# Designing a minibinder against a cyanobacterial helix-turn-helix protein

The target is a helix-turn-helix domain-containing protein from Cyanobacteriota.

Target sequence: MAGVCKIEITETVPELKTLLNGQKTASGFQKIQALYLFKIGQVSTVKELAVTLGVNRITVQRWLRQYRKEGLSGLLQVKQSGGRKPAIPPAARDGLQKRLNDPDNGFQSYGEIQKWLKEEYDINASYKAVYSTVRYQLKGKLTKNK

Starting binder sequence: MSEEVRREFERAVEEYIRAGFSDEDARYQLRYAVRKMEKEGRSDAEILRALEAQIRFARSPAQ

The two are predicted to dock like this:
């Protein structure tokens, strides 16, 4: 069958279920969910997985490459992989800009933005990177003076 | 979000809870996926298909 993904997943179904319950980020959850879905045979292609999780195929291909190379530690690594990417990628920056423009749902500190970026985008941005991006690249202010 | 998507979202949440996730965790994970699909301009039919797949995931046996 064309397009069937051949990947050997060494974790057992119960182990994957335990890992799912332990994920603290949506990105980490989706990565383990991807392995689980392949393991139980609910999906057999990258396209099927991408549809199920609402992610693009290129992202899924990258996850599988990371898993094949270094197993779970490679897959769950939160650091940027490969070349020099911006500390806050365009998609996360756009979401951050939208939140900063929302007068009813802003941020009260740069630390809160760090937490939000980790939780929503699986990005470990330093305080300095967050401060620089918000202060000098985006419009909007923190809402600490309400 | 259309009423049909909202209804299917709530069904998926119920199945996640039945599978052992807290209400808060279930809603967080499922909302994250739906929001990404909405931002990508996916149709309601595609979102419903993904939610049905999420329900099947939640119903899969553990052992």
């Amino acid at each position: 069958m064309a397009g069937v993904c051949k990947i050997e997943i060494t974790e057992t179904v119960p182990e994957l279920k335990t890992l799912l319950n332990g994920q603290k980020t949506a990105s980490g959850f989706q990565k383990i969910q991807a392995l689980y879905l392949f393991k139980i045979g609910q999906v057999s292609t990258v396209k099927e997985l991408a549809v199920t999780l609402g992610v693009n195929r290129i992202t899924v291909q990258r996850w599988l490459r990371q898993y094949r190379k270094e197993g779970l530690s490679g897959l769950l690594q939160v650091k940027q992989s490969g070349g020099r990417k911006p500390a806050i990628p365009p998609a996360a920056r756009d979401g951050l800009q939208k939140r900063l423009n929302d007068p009813d749902n802003g941020f009260q500190s740069y630390g809160e933005i760090q937490k939000w970026l980790k939780e929503e985008y699986d990005i470990n941005a330093s305080y300095k990177a967050v401060y620089s991006t918000v202060r000098y690249q985006l419009k909007g202010k923190l809402t600490k003076n309400k | 979000m259309s009423e049909e998507v909202r209804r299917e979202f709530e069904r998926a949440v119920e199945e996640y809870i039945r599978a052992g996730f807290s209400d808060e965790d279930a809603r967080y994970q499922l909302r994250y996926a739906v929001r990404k699909m909405e931002k990508e301009g996916r149709s309601d039919a595609e979102i419903l298909r993904a939610l049905e797949a999420q329900i099947r995931f939640a119903r899969s046996p553990a052992q």

All structures and effects described here come from computation, and none has been measured in an experiment.

## Binder contacts near target Gln42 and Thr52

The first variant carries the binder edits Tyr28Glu/Ala53Val, and its predicted binding is much weaker than that of the starting design, which remains the incumbent, the best design so far. Originally, Tyr28 in helix 2 rests on target Ala26, while Ala53 in helix 3 lies against target Thr52 and forms a backbone hydrogen bond with target Gln42. The variant cannot be placed reliably on the target, so its contacts are unknown and neither edit can be singled out.

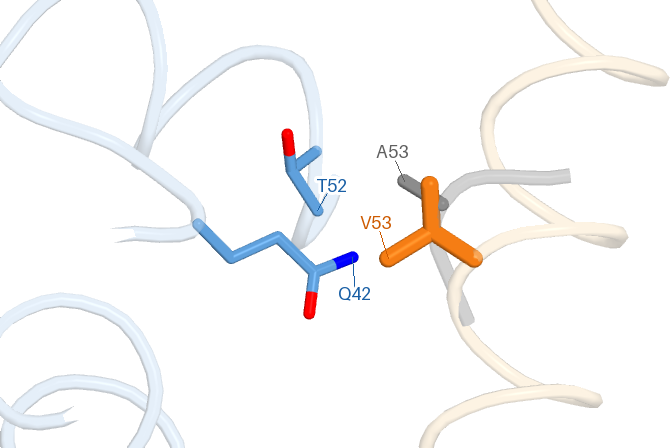
Ala53Val near target Gln42 and Thr52, with the old side chain in gray, the new one in orange and target residues in blue. Dashes in these pictures mark polar contacts in a single prediction; the discussion ignores those that don't recur across predictions.

Glu40Asp/Ala53Val is expected to reduce affinity. Binder position 40 only grazes the target with either acid. Val53 still meets target Thr52 but loses the hydrogen bond to target Gln42, which binder Arg56 now engages. Other contacts shift too, including the loss of binder Phe21 from target Asn21. Branched valine may fit less comfortably than alanine in this part of the interface.

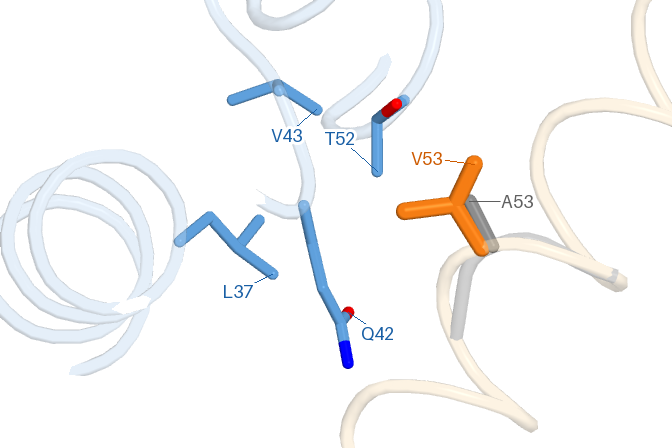
Ala53Val with target Leu37, Gln42, Val43 and Thr52, the old binder overlaid on the new pose.

With Phe21Tyr/Arg56Phe, predicted affinity decreases. Phe21, in the loop after the binder's first helix, covers target Leu20, Asn21 and Phe29, whereas tyrosine keeps only Phe29. The new Phe56 leans on target Gln42, which arginine hardly reached, but binder Tyr16 leaves target Phe29 and binder Phe57 loses its backbone bond to Gln42. The added packing apparently does not repay these losses.

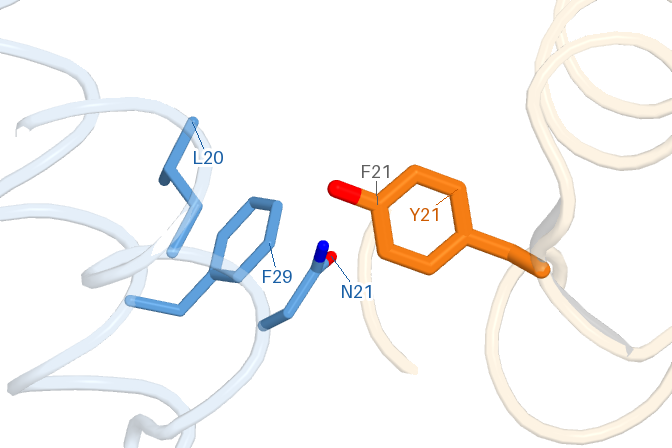
Phe21Tyr with target Leu20, Asn21 and Phe29, the old binder overlaid on the new pose.

## The face around target Ala26, Phe29 and Gln30

Gln29Asn/Ala33Val is predicted to stabilize the complex greatly, and this variant becomes the incumbent. Both edits lie in helix 2. The shorter Asn29 gives up target Ala26 but stays on target Phe29. Val33 brushes target Gln30 and Leu53, as alanine did, and now Gly54 as well, while binder Tyr28 gains target Thr25. Shortening one side chain and enlarging another may seat the helix better, though such modest contact changes do not fully explain the gain.

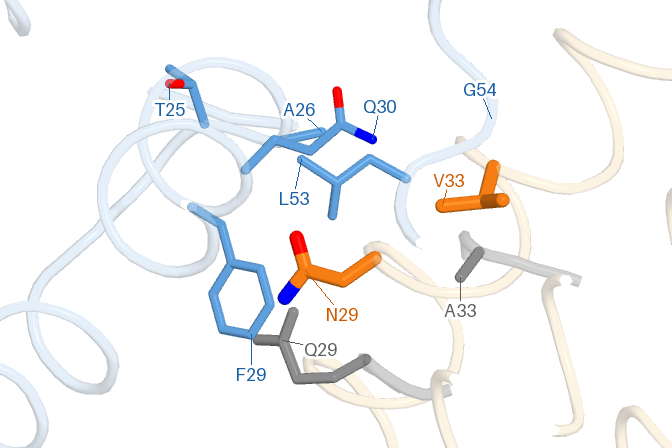
Gln29Asn/Ala33Val with target Thr25, Ala26, Phe29, Gln30, Leu53 and Gly54.

For Tyr16Trp/Ala50Lys, predicted binding is far weaker, and no dependable binding position emerges. In the incumbent, Tyr16 of helix 1 lies against target Phe29 and hydrogen-bonds to target Gln33, and Ala50 of helix 3 sits just at the edge of target Val51 and Thr52. Both replacements are larger, so crowding at either site is plausible.

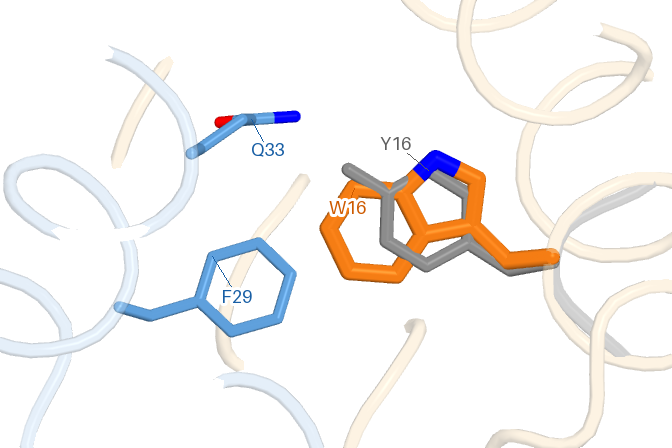
Tyr16Trp near target Phe29 and Gln33, the variant overlaid on the earlier design's pose.

Glu24Met/Tyr32Asp is predicted to destabilize the complex. Binder position 24 makes no lasting target contact before or after. Tyr32 spans target Ala26 and Gln30, but the short, charged aspartate reaches only Ala26. Although binder Lys36 picks up a hydrogen bond to Gln30, that probably cannot substitute for the broad surface of the ring.

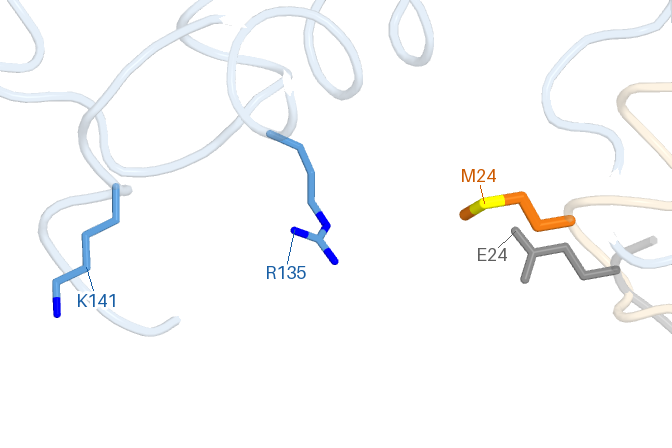
Glu24Met with target Arg135 and Lys141.

Predicted affinity decreases sharply with Tyr16Leu/Tyr32Met. These edits remove the binder ring beside target Phe29 and Gln33 together with the one over target Ala26 and Gln30, and the resulting placement is too uncertain to read. Leucine and methionine are hydrophobic, but neither offers a flat aromatic face, which may be what these sites need.

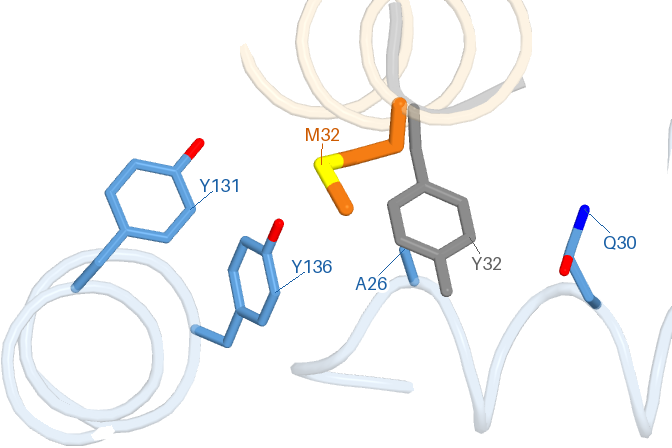
Tyr32Met with target Ala26, Gln30, Tyr131 and Tyr136, the variant overlaid on the earlier design's pose.

Tyr28Leu/Tyr32Met is expected to reduce affinity greatly, again without a trustworthy model of the complex. The two tyrosines sit one turn apart on helix 2 and together cover target Thr25, Ala26 and Gln30. Every variant lacking Tyr32 so far has a poorer prediction, which casts suspicion on that edit without clearing Leu28.

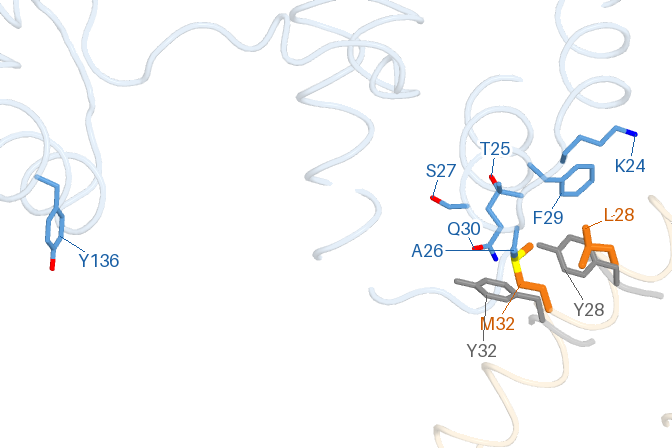
Tyr28Leu/Tyr32Met with target residues including Thr25, Ala26, Phe29 and Gln30.

## Helix 3 and the adjoining binder surface

Ala50Asn/Phe57Ser is predicted to destabilize the complex severely. Ala50 is peripheral, but binder Phe57 nestles among target Leu20, Phe29, Gln33, Tyr36 and Leu37, with a backbone hydrogen bond to target Gln42. The variant's contacts cannot be established. A small, polar serine would leave this largely hydrophobic pocket unfilled, making it the likelier cause.

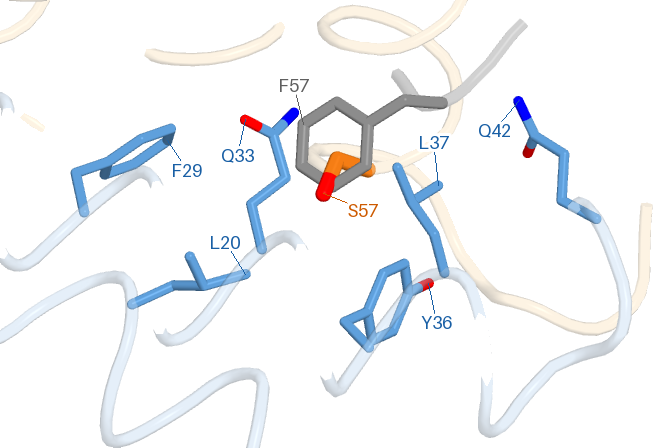
Phe57Ser with target Leu20, Phe29, Gln33, Tyr36, Leu37 and Gln42.

Predicted binding is also much weaker for Tyr32Leu/Arg49Asn, whose position on the target is uncertain. Binder Arg49 had been resting on target Val51, and asparagine has far less reach. Leucine, like methionine, may cover target Ala26 and Gln30 poorly compared with the tyrosine ring. Either loss could contribute.

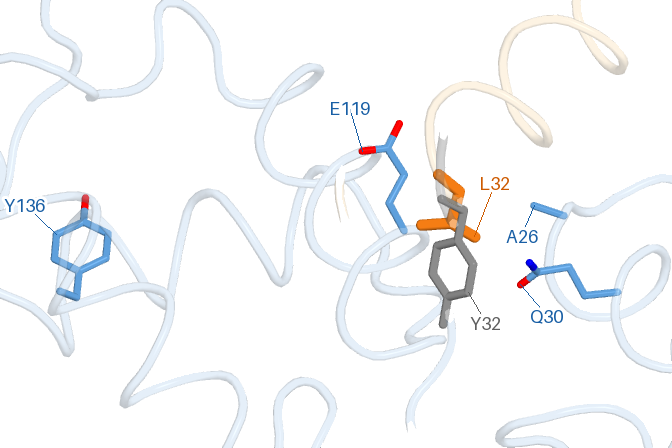
Tyr32Leu with target Ala26, Gln30, Glu119 and Tyr136.

Glu4Arg/Tyr28Phe leaves predicted affinity essentially unchanged, so the incumbent stays. Binder position 4 has no persistent target contact with either charge. Phe28 keeps target Thr25 and Ala26 and adds target Lys85, suggesting that the tyrosine hydroxyl is dispensable. Elsewhere, binder Asp25 forms a salt bridge with Lys85 and binder Ala62 a backbone bond to target Lys17, while binder Phe21 leaves target Leu20. New contacts need not add up to stronger predicted binding.

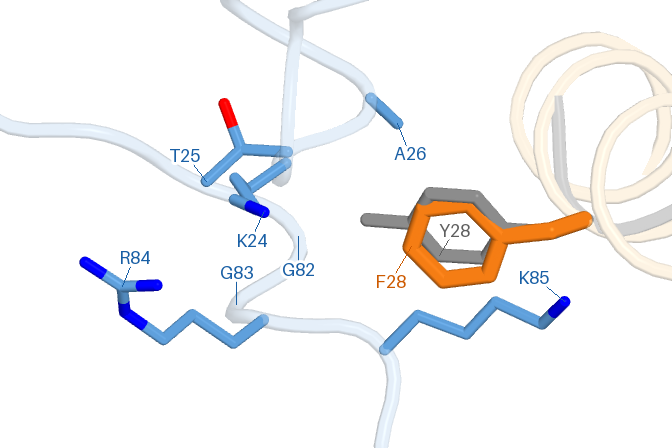
Tyr28Phe with target residues including Thr25, Ala26 and Lys85, the old binder overlaid on the new pose.

With Val33Trp/Ser60Trp, predicted affinity decreases steeply and no credible arrangement of the two chains is found. Binder Val33 sits lightly against target Gln30, Leu53 and Gly54, and binder Ser60 hydrogen-bonds to target Tyr36. Tryptophan is far bulkier than either and may push the surfaces apart. A light contact does not guarantee room for a large ring.

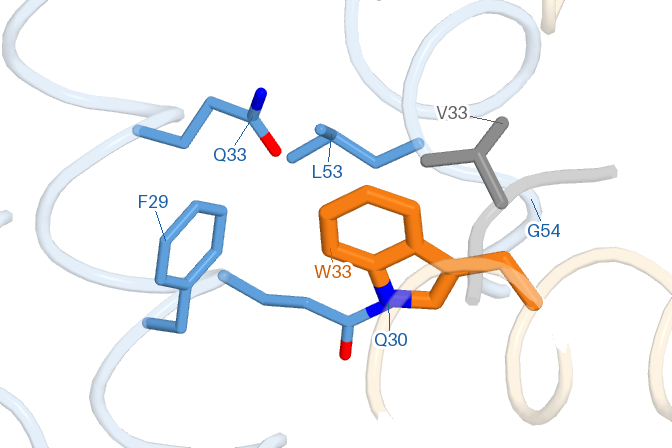
Val33Trp with target Phe29, Gln30, Gln33, Leu53 and Gly54.

Phe21Arg/Tyr28Glu has little effect on predicted binding and is not carried forward. Arg21 stays against target Phe29, presumably through its long carbon chain, and replaces packing on target Leu20 with a hydrogen bond to that residue's backbone. Glu28 only skims target Lys24 and Ala26. Binder Tyr32 gains target Ser27, and binder Gln54 loses its bond to the backbone of target Thr52. Since Glu28 is tolerated here, its earlier showing alongside Val53 probably depended on that partner or on the starting background.

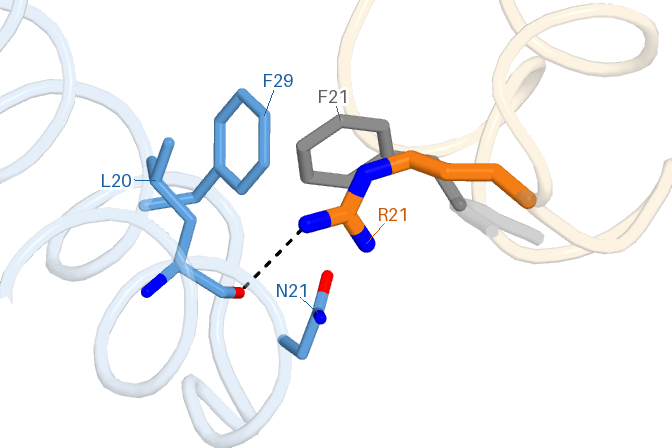
Phe21Arg with target Leu20, Asn21 and Phe29.

## The end of helix 3 and the edge of helix 2

Tyr28Phe/Pro61Met is expected to enhance affinity, and the variant takes over as the incumbent. Phe28 covers target Thr25 and Ala26 just as tyrosine did. Where Pro61 had no steady contact, Met61 lies against target Lys17, Leu20 and Tyr36 and makes backbone hydrogen bonds with Lys17 and Tyr36. Binder Ser60 adds a backbone bond to Tyr36 too.

Methionine supplies a flexible hydrophobic side chain and the backbone NH that proline lacks. Because Tyr28Phe made little difference in its earlier pairing, Met61 is the likelier source of the gain, although it is not tested alone.

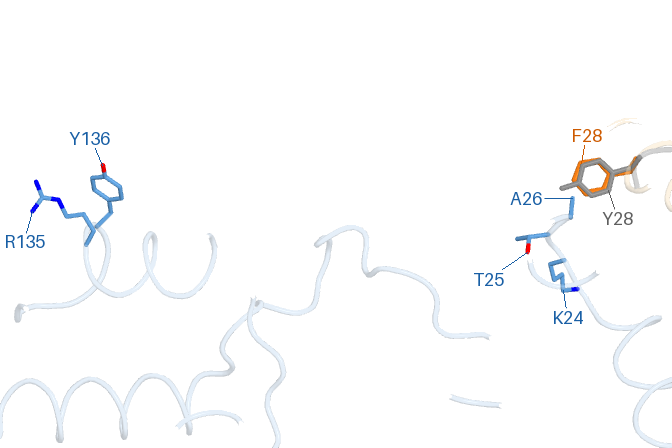
Tyr28Phe with target Lys24, Thr25, Ala26, Arg135 and Tyr136.

Predicted binding holds about level with Phe28Gln/Arg42Glu, and the incumbent is retained. Gln28 trades packing on target Thr25 and Ala26 for a hydrogen bond to the backbone of target Lys24. Binder loop position 42 loses only a glancing contact with target Gly54. Meanwhile, binder Tyr32, Val33 and Arg49 settle against target Ser27, Leu53 and Val51, respectively. Position 28 thus seems able to accept polar side chains as well as rings.

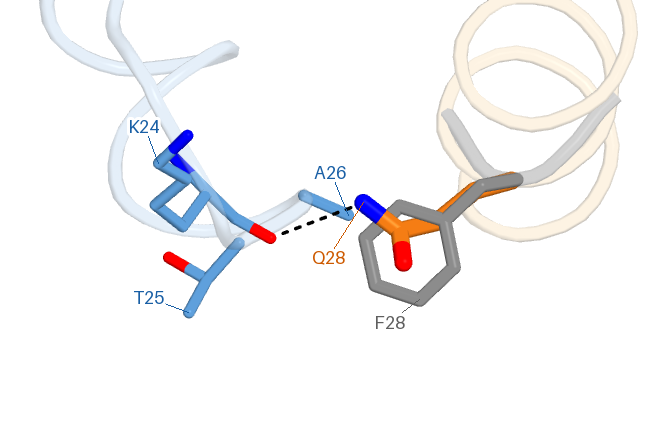
Phe28Gln with target Lys24, Thr25 and Ala26.

Phe57Lys/Met61Leu is predicted to destabilize the complex strongly, leaving no reliable structure to inspect. In the incumbent, both binder residues press on target Leu20 and Tyr36. Lysine would bring a charge into the pocket that also includes target Phe29 and Leu37, a costly place to lose contact with water. That could account for the result, so little can be concluded about leucine at 61.

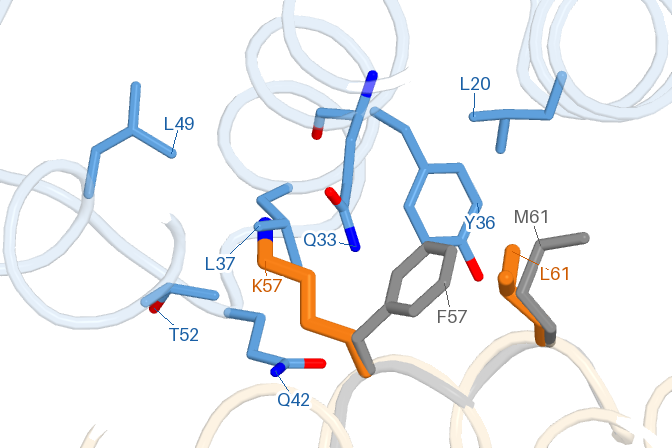
Phe57Lys/Met61Leu with target residues including Leu20, Gln33, Tyr36 and Leu37, the variant overlaid on the earlier design's pose.

For Lys36Met/Ser60His, predicted affinity scarcely moves, and neither edit is kept. Binder position 36 remains marginal, near target Gly54. His60 preserves a hydrogen bond to target Tyr36 and adds packing on it and on target Ile40, but the backbone bonds from binder positions 60 and 61 to Tyr36 disappear. With a few contacts gained elsewhere, the exchange appears roughly even.

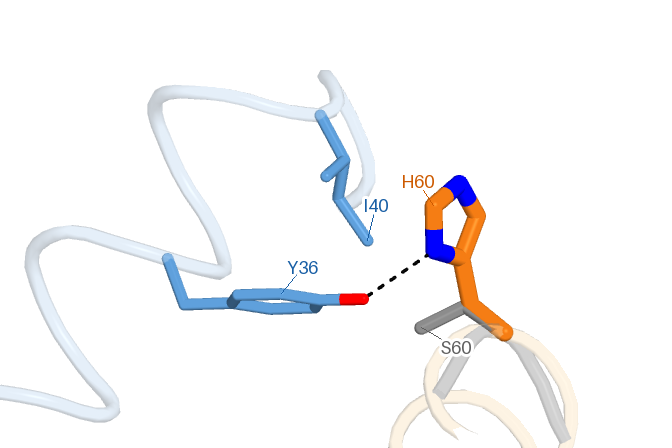
Ser60His with target Tyr36 and Ile40, the old binder overlaid on the new pose.

## Helix 1 and the loop beside target Phe29

Tyr16Phe/Arg56Gln is predicted to leave the complex about as stable as before, so the incumbent stands. Phe16 stays on target Phe29 but has no hydroxyl to bond with target Gln33. Gln56, like arginine, hardly reaches target Gln42, and binder Phe57 regains its backbone bond to that residue. The ring at position 16 seems to matter more than its hydrogen bond.

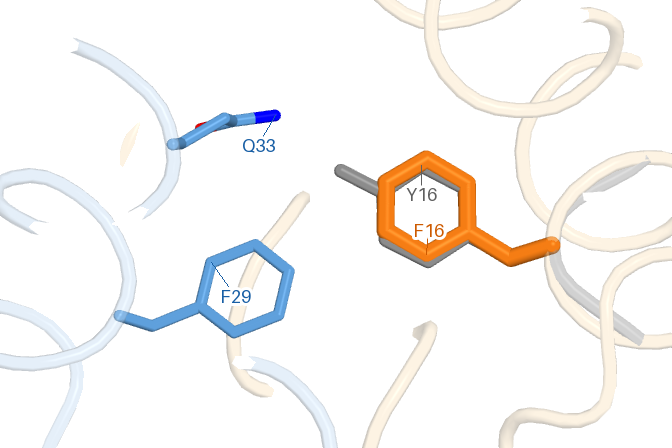
Tyr16Phe with target Phe29 and Gln33, the old binder overlaid on the new pose.

With Tyr16Leu/Phe21Tyr, predicted binding is weaker. Leu16 holds no steady contact with the target, consistent with a need for a ring there. Tyr21 keeps target Phe29 and hydrogen-bonds to target Asn21, but as before it lets go of target Leu20. Binder Phe28 also leaves target Thr25, and binder Met61 loses its backbone bond to target Tyr36. One new polar contact apparently cannot offset these losses.

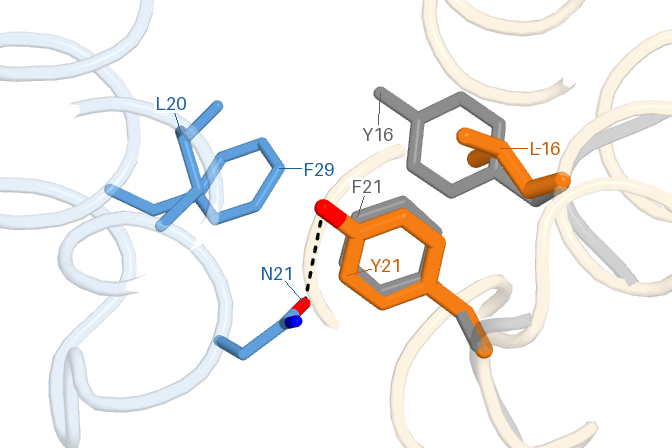
Tyr16Leu/Phe21Tyr with target Leu20, Asn21 and Phe29, the old binder overlaid on the new pose.

## The interface as a whole

The best design overall carries Tyr28Phe/Gln29Asn/Ala33Val/Pro61Met. Its predicted binding is much stronger than that of the starting design, and its interface is modelled with confidence.

Final binder sequence: MSEEVRREFERAVEEYIRAGFSDEDARFNLRYVVRKMEKEGRSDAEILRALEAQIRFARSMAQ

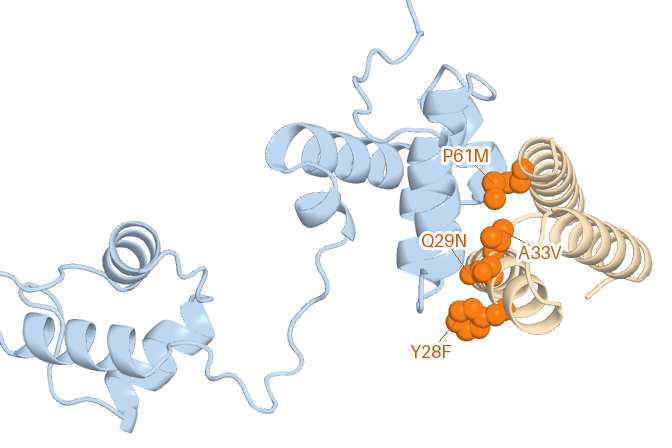
The whole final complex, with the target in pale blue, the binder in pale orange and side chains that differ from the start as orange spheres.

The predictions favor a binder built around the hydrophobic patch of target Leu20, Phe29, Tyr36 and Leu37. Binder Phe57 fills it, and Met61 extends the coverage toward target Lys17. An aromatic ring at binder position 16, tyrosine or phenylalanine, suits target Phe29, while Tyr32 is the preferred cover for target Ala26 and Gln30. At position 21, phenylalanine and arginine both keep hold of target Leu20 and Phe29.

Compact side chains are favored close to the target: Asn29 and Val33 as a pair, and alanine at 50 and 53. Binder Gln54 supplies hydrogen bonds to target Gln33 and Thr52, and serine or histidine at 60 bonds to target Tyr36. Position 28 is more permissive, accepting aromatic or polar residues in suitable combinations.

With the caution that every edit was tested in a pair, the predictions argue against polar or charged residues at 57, nonaromatic residues at 16 or 32, tyrosine at 21, valine at 53, and tryptophan at 16 or at 33 and 60 together.